The target is a DUF739 family protein from Dialister.

Target sequence: MRGKERPKFKYDYLRGFIRENFETLANYASFLGISPSTLNDRLNGNTSFTQDDIYKTANFALDRKLTAAEVDLLFFNF

Starting antibody Fv, numbered sequentially along each chain: VH: QVQLVQSGAEVKKPGASVKVSCKASGYTFTKDTIHWVRQAPGQGLEWMGYINPQYGVTEYNQKFKDRVTMTRDTSTSTVYMELSSLRSEDTAVYYCARDLYKLRAIDYWGQGTLVTVSS VL: DVVMTQSPLSLPVTLGQPASISCRSSQSVLGRFGSNFLHWFQQRPGQSPRRLIYKASKRFSGVPDRFSGSGSGTDFTLKISRVEAEDVGVYYCSQSLHIPRTFGGGTKVEIK

The two are predicted to dock like this:
Amino acid sequence: MRGKERPKFKYDYLRGFIRENFETLANYASFLGISPSTLNDRLNGNTSFTQDDIYKTANFALDRKLTAAEVDLLFFNF
Amino acid sequence: QVQLVQSGAEVKKPGASVKVSCKASGYTFTKDTIHWVRQAPGQGLEWMGYINPQYGVTEYNQKFKDRVTMTRDTSTSTVYMELSSLRSEDTAVYYCARDLYKLRAIDYWGQGTLVTVSS
Amino acid sequence: DVVMTQSPLSLPVTLGQPASISCRSSQSVLGRFGSNFLHWFQQRPGQSPRRLIYKASKRFSGVPDRFSGSGSGTDFTLKISRVEAEDVGVYYCSQSLHIPRTFGGGTKVEIK
Repeated sequence: MRGKERPKFKYDYLRGFIRENFETLANYASFLGISPSTLNDRLNGNTSFTQDDIYKTANFALDRKLTAAEVDLLFFNF
Repeated sequence: QVQLVQSGAEVKKPGASVKVSCKASGYTFTKDTIHWVRQAPGQGLEWMGYINPQYGVTEYNQKFKDRVTMTRDTSTSTVYMELSSLRSEDTAVYYCARDLYKLRAIDYWGQGTLVTVSS
Repeated sequence: DVVMTQSPLSLPVTLGQPASISCRSSQSVLGRFGSNFLHWFQQRPGQSPRRLIYKASKRFSGVPDRFSGSGSGTDFTLKISRVEAEDVGVYYCSQSLHIPRTFGGGTKVEIK
């Protein structure tokens, strides 16, 4: 029985994406308009990424839009 | 238009410290990182590290980690690079440069600051 | 550290003729999401470096279209289709995927 446990997204691919495209967590936090500590809370699963966070990443992190499969891998990976 | 204006040339003795300033204008100071790159006379370019001006977070080239400190003052849109325990090998032109998040590419460079270390 | 190797080190060219500069990296600078984190800078005599090409092939605004970049992974080329007198200087490649960021040793372009 896993009644109190719910799926927690895994952010390993997002962490790799951040390292590659932003160099550091702090740079990605600046891009999202949040503090590094808030970003760490999201990456650790203490709080959720918002639709705004995902929208910014999908549309503005690269010089192209992310595909639906890429968004799934970054933010909705189990 | 984007400008990065650095402090003037300095002459230092071995063992001293130097603090170079870089004042940014023409863009939102906190949106992009500032990198420091040096060039010894007649030589190529060497990356020293960067600062994220919004939070003051830094990452240094391991070669300089124990001797370099980068700081910023958001009220004056200025970053600083301090290099301590200077040696003659540290004689170089020191550049600040803006790096764009979306590109991970430096687009604008300061005019450079010559630091001469001689006994 | 990722080593960036440029060739040639010195490139004398005749005005109006093409020039080609090679840059090779000791490790791939191609990211998992398809970007090559390889950039080109120009440094005219007595001046600070200035931007030319980002992500292997894209020109910064204001850079003449006679400059073009190509390549992927570890092997990159900067071309000047018709060299002008103002193109004299040292050209550097750099990579921004790996820490520390590193630069090539430079290619000095001169008019002969």

Every structure and binding effect described here is a computer prediction, and none has been measured.

The first variant is heavy Y101N+K102R, in CDR-H3. Y101 rests against target F22, N27 and F31, while K102 grazes target F60 and A61. The pair is expected to raise affinity for the target. N101 keeps only the N27 contact, and R102 brushes a wider patch that adds target N21, F22, L62 and D63. Arginine's reach may help, but such faint contacts do not clearly explain the gain. Both mutations enter the working design.

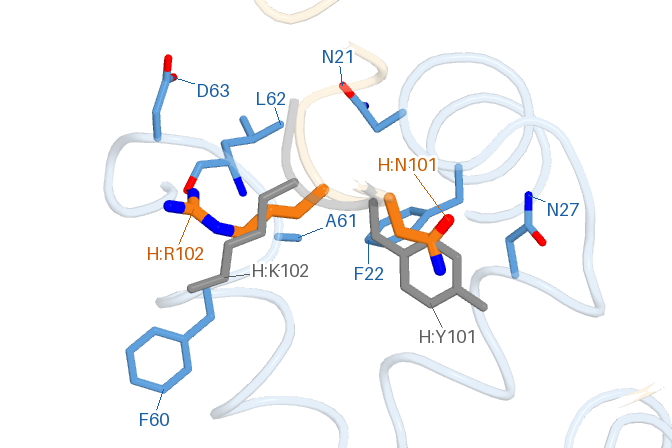
Heavy Y101N+K102R near target F22, N27 and F60 to D63, with old side chains gray, new ones orange and target residues blue. Throughout, dashed lines are the polar contacts of just the one model drawn; only those that persist from model to model count as bonds in the text.

Next is heavy Y50V+Y55M with light G31D. Heavy Y50 lies against target E23, heavy Y55 contacts target S30 and P36 and hydrogen-bonds to the I34 backbone, and light G31 skims target E20. A quick computational pass suggests the trio hurts binding badly. No reliable bound structure emerges, so the cause is uncertain, although losing aromatic surface and placing an acid near E20 are both plausible costs. The variant is dropped.

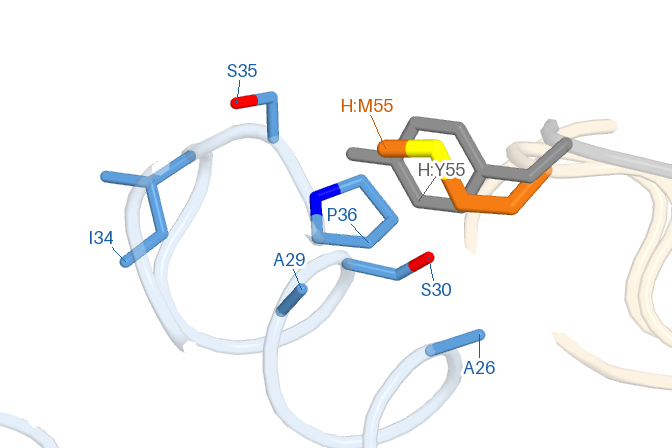
Heavy Y55M, overlaid on the earlier design's pose, near target S30, I34 and P36.

Light R32K+F33I alters CDR-L1. Both original residues hydrogen-bond through their backbones to target E20, and F33 also bonds to target R64 and sits against F17 and L74. In our computational screen, the pair is predicted to weaken binding. The variant cannot be placed on the target with confidence. Isoleucine may cover the hydrophobic patch less well than a flat ring, but neither mutation is tested alone. Neither is kept.

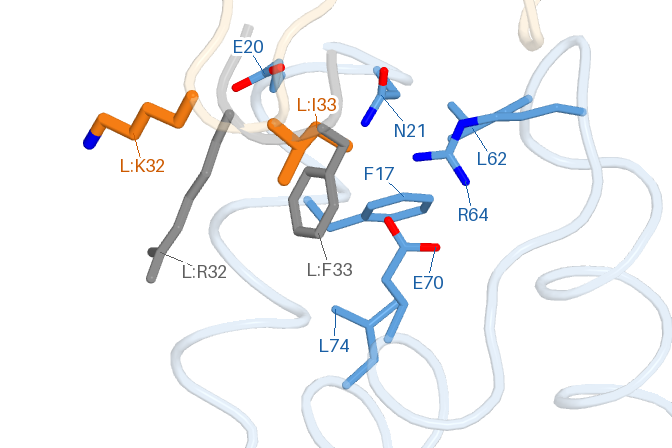
Light R32K+F33I beside target F17, E20, R64 and L74.

Heavy T33S+Y50H changes a threonine in marginal contact with target N27 and the tyrosine lying against target E23. From the modelling, it would seem that this leaves affinity higher. S33 now hydrogen-bonds to N27, and H50 retains the E23 contact. Nearby, heavy N52 gains packing and a hydrogen bond to the backbone at target A26, and heavy Y55 reaches target A29. The smaller side chains may let CDR-H2 settle closer to this helix. Both are carried forward.

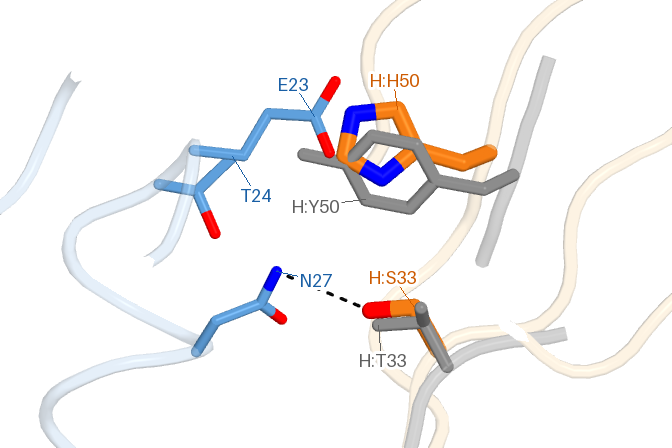
Heavy T33S+Y50H with target E23, T24 and N27.

Heavy D99M+A105S comes with light R32M. Heavy D99 sits near the like charge of target E23, heavy A105 has no stable contact, and light R32 bonds to target E20 through its backbone. Compared with the working design, this variant shows a predicted gain in affinity. Light M32 keeps the backbone bond and adds packing against target Y13, F17 and E20. Heavy M99 just reaches E23, S105 stays out of contact, and heavy R102 settles onto target L62 and D63. Relief of charge repulsion and new hydrophobic contact are both likely contributors. All three mutations are kept.

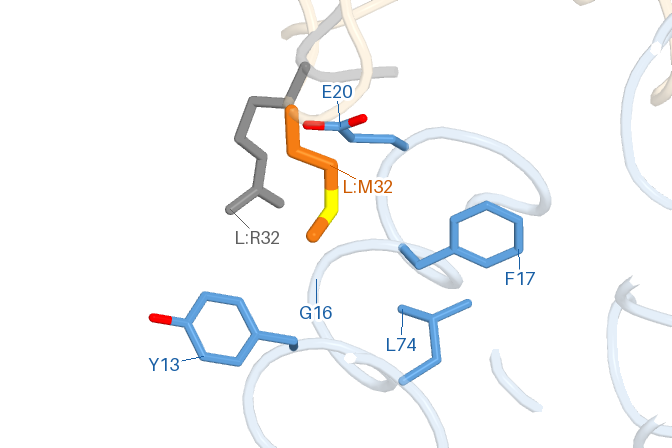
Light R32M among target Y13, F17 and E20.

The next variant joins heavy N52T and light Y54R. Heavy N52 hydrogen-bonds to target N27, S30 and the A26 backbone, while the framework residue light Y54 grazes target D63. With these mutations, the modelled binder may well bind far less avidly. T52 still touches A26 and bonds to N27, but the other hydrogen bonds are gone. R54 forms a salt bridge with D63, which apparently cannot make up for the broken network. The working design stands.

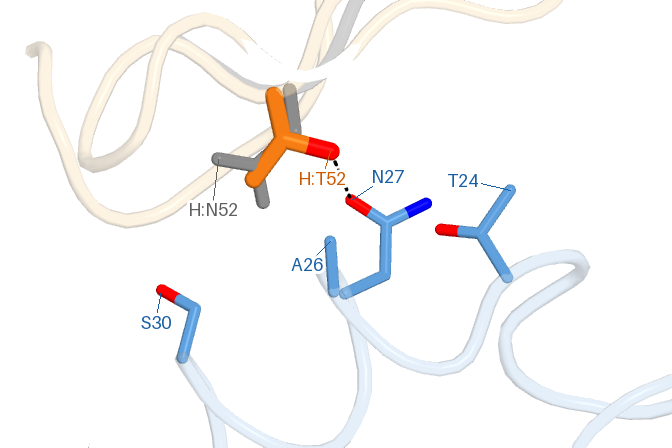
Heavy N52T facing target A26, N27 and S30.

Light Y54T+L97N replaces the tyrosine at the edge of target D63 and a CDR-L3 leucine resting on target E20. The pair is expected to lower affinity sharply. T54 has no stable contact, and N97 scarcely reaches E20. Heavy N101 and R102 also lose their packing on target F22, L62 and D63, so the larger light-chain residues may help hold CDR-H3 in place. The variant is set aside.

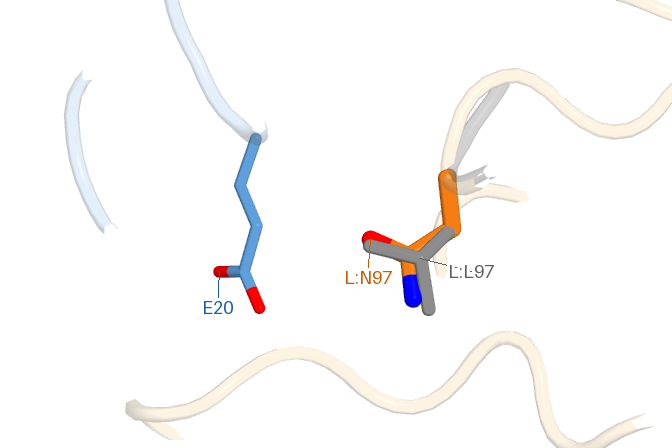
Light L97N next to target E20.

Heavy N101Y restores the starting tyrosine, alongside light I99S. Heavy N101 currently leans on target F22, and light I99 brushes target R19. On a quick computational pass, the pair seems binding-neutral. Y101 contacts F22 and hydrogen-bonds to target N27, while S99 remains peripheral. Heavy position 101 appears to accept either residue, and the extra contacts bring no evident benefit. The working design keeps heavy N101 and light I99.

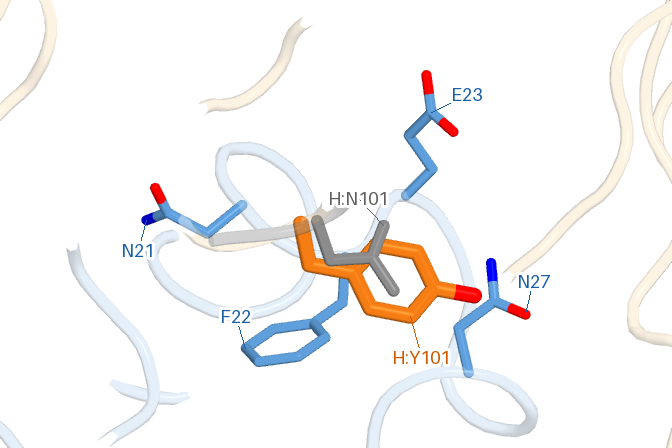
Heavy N101Y with target F22, E23 and N27.

Heavy R104A+I106F lies in CDR-H3. R104 forms a salt bridge with target E23 and hydrogen-bonds to the backbone of target E20 and N21, whereas I106 has no lasting contact. Our screen predicts that the pair strengthens binding. Neither new residue touches the target steadily, but heavy M99 now packs against E23 and light F37 against N21. The effect looks indirect: removing the bulky arginine, or reshaping the loop base with phenylalanine, may let neighbours fit better. Both mutations join the working design.

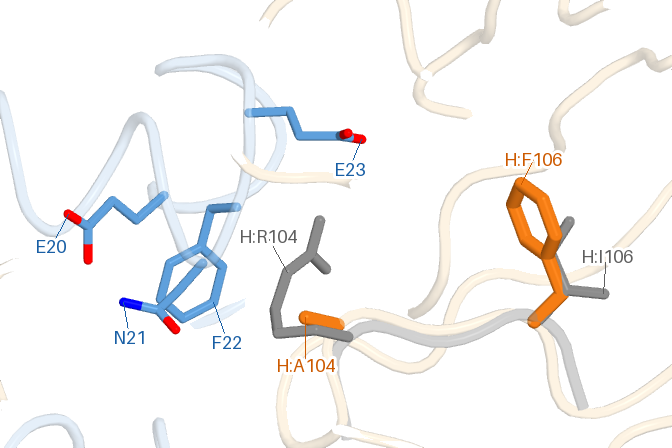
Heavy R104A+I106F near target E20 to E23.

Heavy H50Y is paired with light F37L. Heavy H50 makes only glancing contact with target E23, T24 and N27, and light F37 lies across target E20 and N21. It would seem that the pair leaves predicted affinity much lower. Y50 presses on E23 and T24, but heavy N52 loses its bond to the target A26 backbone, and L37 no longer reaches N21. That bond first appeared when H50 came in, so tyrosine may crowd the site. Neither mutation is adopted.

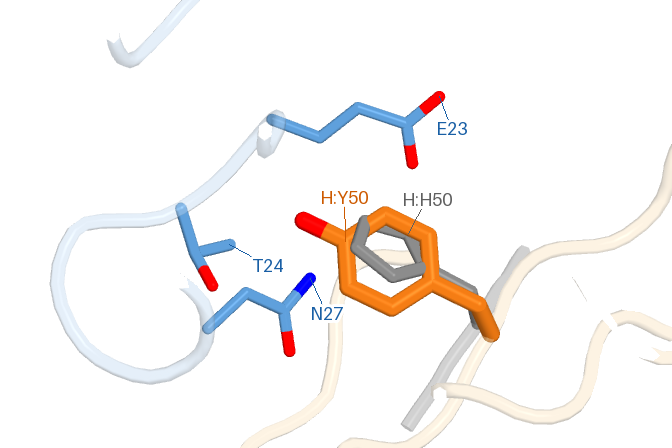
Heavy H50Y beside target E23, T24 and N27.

Heavy N52L+R102L puts leucine at two polar positions. N52 bonds to target A26, N27 and S30, and R102 lies along target L62 and D63, with a backbone-to-backbone bond to the latter. Against the working design, this variant shows a large computed loss of affinity. L52 touches A26 and N27 without hydrogen bonds, L102 shifts to target A61, and light K55 loses its salt bridge to D63. Nonpolar contact seems a poor substitute at one or both sites. The variant is dropped.

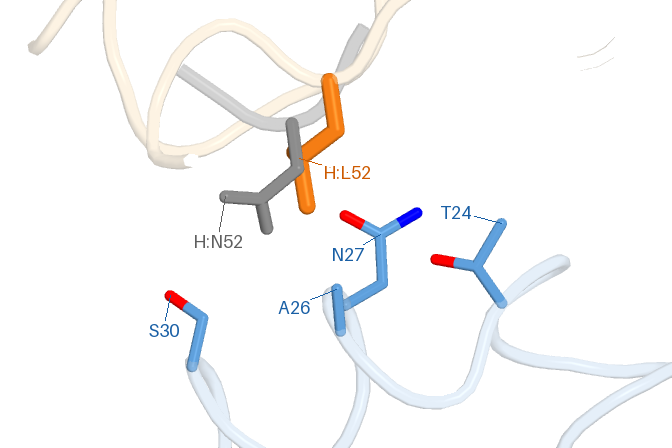
Heavy N52L with target A26, N27 and S30.

Heavy N52Q+Y55I lengthens the amide that bonds to target A26, N27 and S30, and replaces the ring that meets target S30, I34 and P36. With this pair, the binder may well bind less avidly, according to the prediction. Q52 touches target T24 and A26 but bonds only to N27, and I55 hardly reaches P36. Heavy Q54 and V57 also lose their contacts, suggesting a looser CDR-H2. The working design is unchanged.

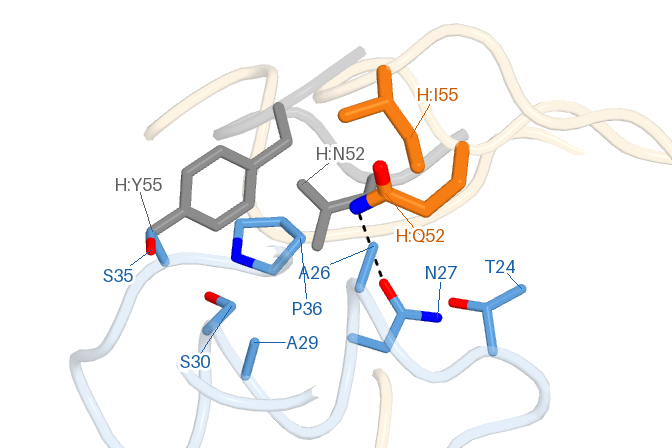
Heavy N52Q+Y55I near target A26, N27, S30 and P36.

In heavy H50Y+Y55D, the outgoing histidine skims target E23, T24 and N27, and the outgoing tyrosine covers target S30 and P36 and bonds to the I34 backbone. These mutations are expected to lower affinity greatly. Y50 again presses on E23 and T24, while heavy N52 loses packing against target A26. D55 only grazes A26, and a short, charged side chain probably cannot replace a ring against proline. Both are discarded.

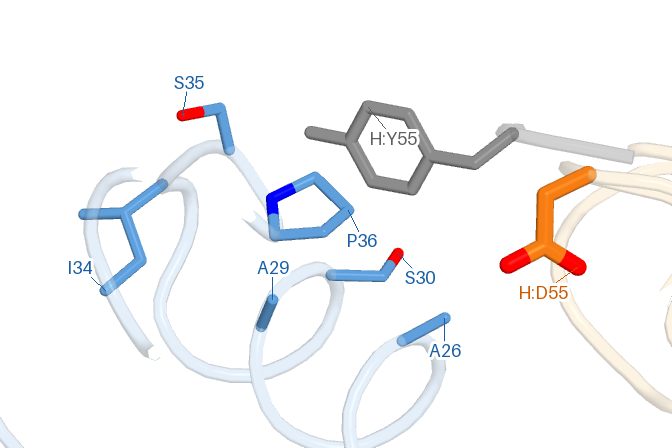
Heavy Y55D with target A26, S30, I34 and P36.

Heavy H35G+N52F+Y55Q changes three hydrogen-bonding residues: H35 bonds to target E23, N52 to target A26, N27 and S30, and Y55 to the target I34 backbone. A quick pass in silico suggests severe harm to binding. G35 loses contact, F52 rests on target T24 and N27, and Q55 touches target P36. New bonds from heavy H50 to E23 and heavy N101 to N27 apparently fail to replace the originals, though the cost cannot be assigned to one mutation. None is kept.

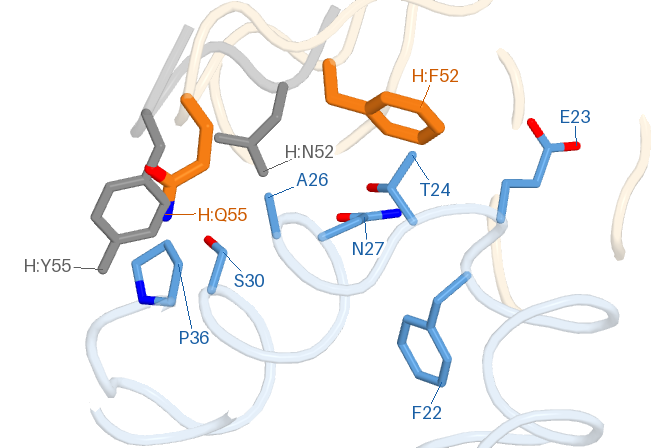
Heavy N52F+Y55Q among target T24, N27, S30 and P36.

Heavy T30L+Y55F alters a threonine at the fringe of target S30 and removes the hydroxyl from the tyrosine that meets target S30, I34 and P36. In the screen, the pair is predicted to leave binding about the same. L30 stays marginal. F55 gives up the I34 hydrogen bond but lies against target A29, S30, S35 and P36, which suggests that the ring matters more than its hydroxyl. The working design retains heavy T30 and Y55.

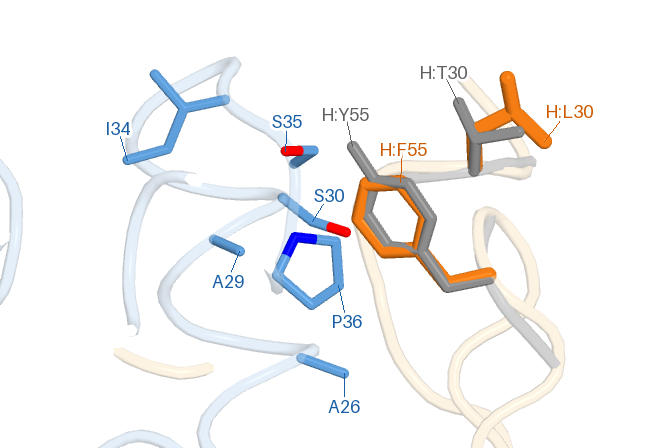
Heavy T30L+Y55F beside target A29, S30, S35 and P36.

Heavy Y55M is combined with light S96Y. Heavy Y55 spans target S30, I34 and P36, and light S96 just reaches target E23. It would seem that this leaves computed affinity far lower. M55 contacts target A26, A29 and P36, while Y96 finds no stable partner. Heavy N52 loses its A26 backbone bond, and heavy M99 and N101 come off target E23 and F22, respectively. The missing ring, or new bulk beside CDR-H3, could be responsible. The variant is not retained.

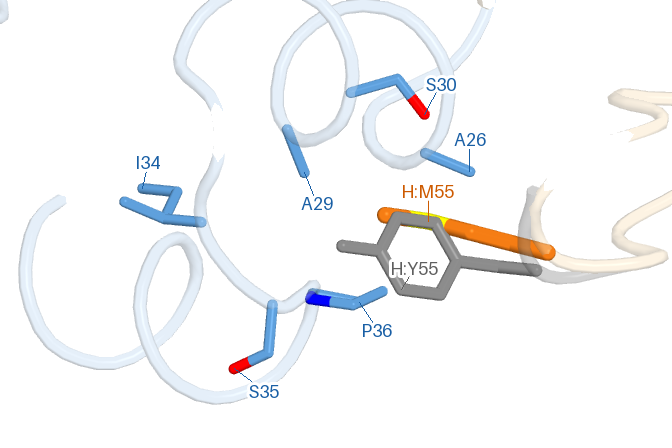
Heavy Y55M near target A26, A29 and P36.

The best design overall carries heavy T33S+Y50H+D99M+Y101N+K102R+R104A+A105S+I106F and light R32M, and is predicted to bind far better than the starting Fv.

Final sequence: VH: QVQLVQSGAEVKKPGASVKVSCKASGYTFTKDSIHWVRQAPGQGLEWMGHINPQYGVTEYNQKFKDRVTMTRDTSTSTVYMELSSLRSEDTAVYYCARMLNRLASFDYWGQGTLVTVSS VL: DVVMTQSPLSLPVTLGQPASISCRSSQSVLGMFGSNFLHWFQQRPGQSPRRLIYKASKRFSGVPDRFSGSGSGTDFTLKISRVEAEDVGVYYCSQSLHIPRTFGGGTKVEIK

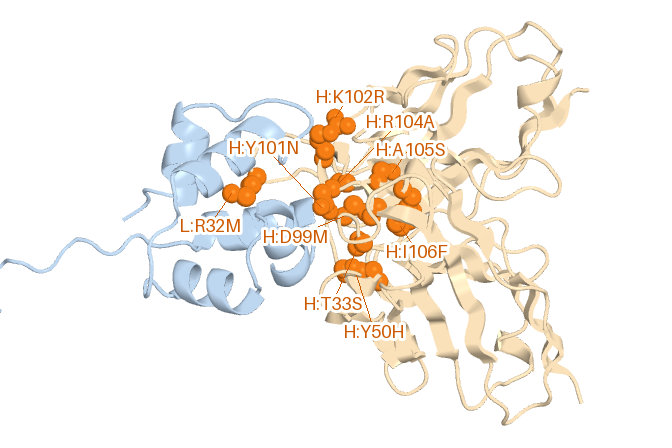
The whole final complex, with the target pale blue, the binder pale orange and side chains that differ from the start as orange spheres.

Against this target, the predictions favor a precise polar fit in CDR-H2. Heavy N52 bonds to target A26, N27 and S30, and every variant replacing it fares worse. Heavy position 55 does best with tyrosine or phenylalanine against target P36, and histidine appears preferable to tyrosine at heavy position 50. In CDR-L1, the models favor hydrophobic side chains, with light M32 on target Y13 and F17 and light F33 on target F17, L66, L73 and L74. Light F37 and L97 flank target E20.

The target's charges are met by complementary partners: E23 by heavy H35 and light R101, D63 by heavy R102 and light Y54, K55 and K58, and R19 by heavy E59. Not every salt bridge is needed, since the best design has alanine at heavy position 104. The predictions argue against an acid close to target E23, a nonaromatic residue at heavy position 55, and trimming the light-chain side chains around target E20. Because mutations are always tested in groups, each single-position preference remains an inference.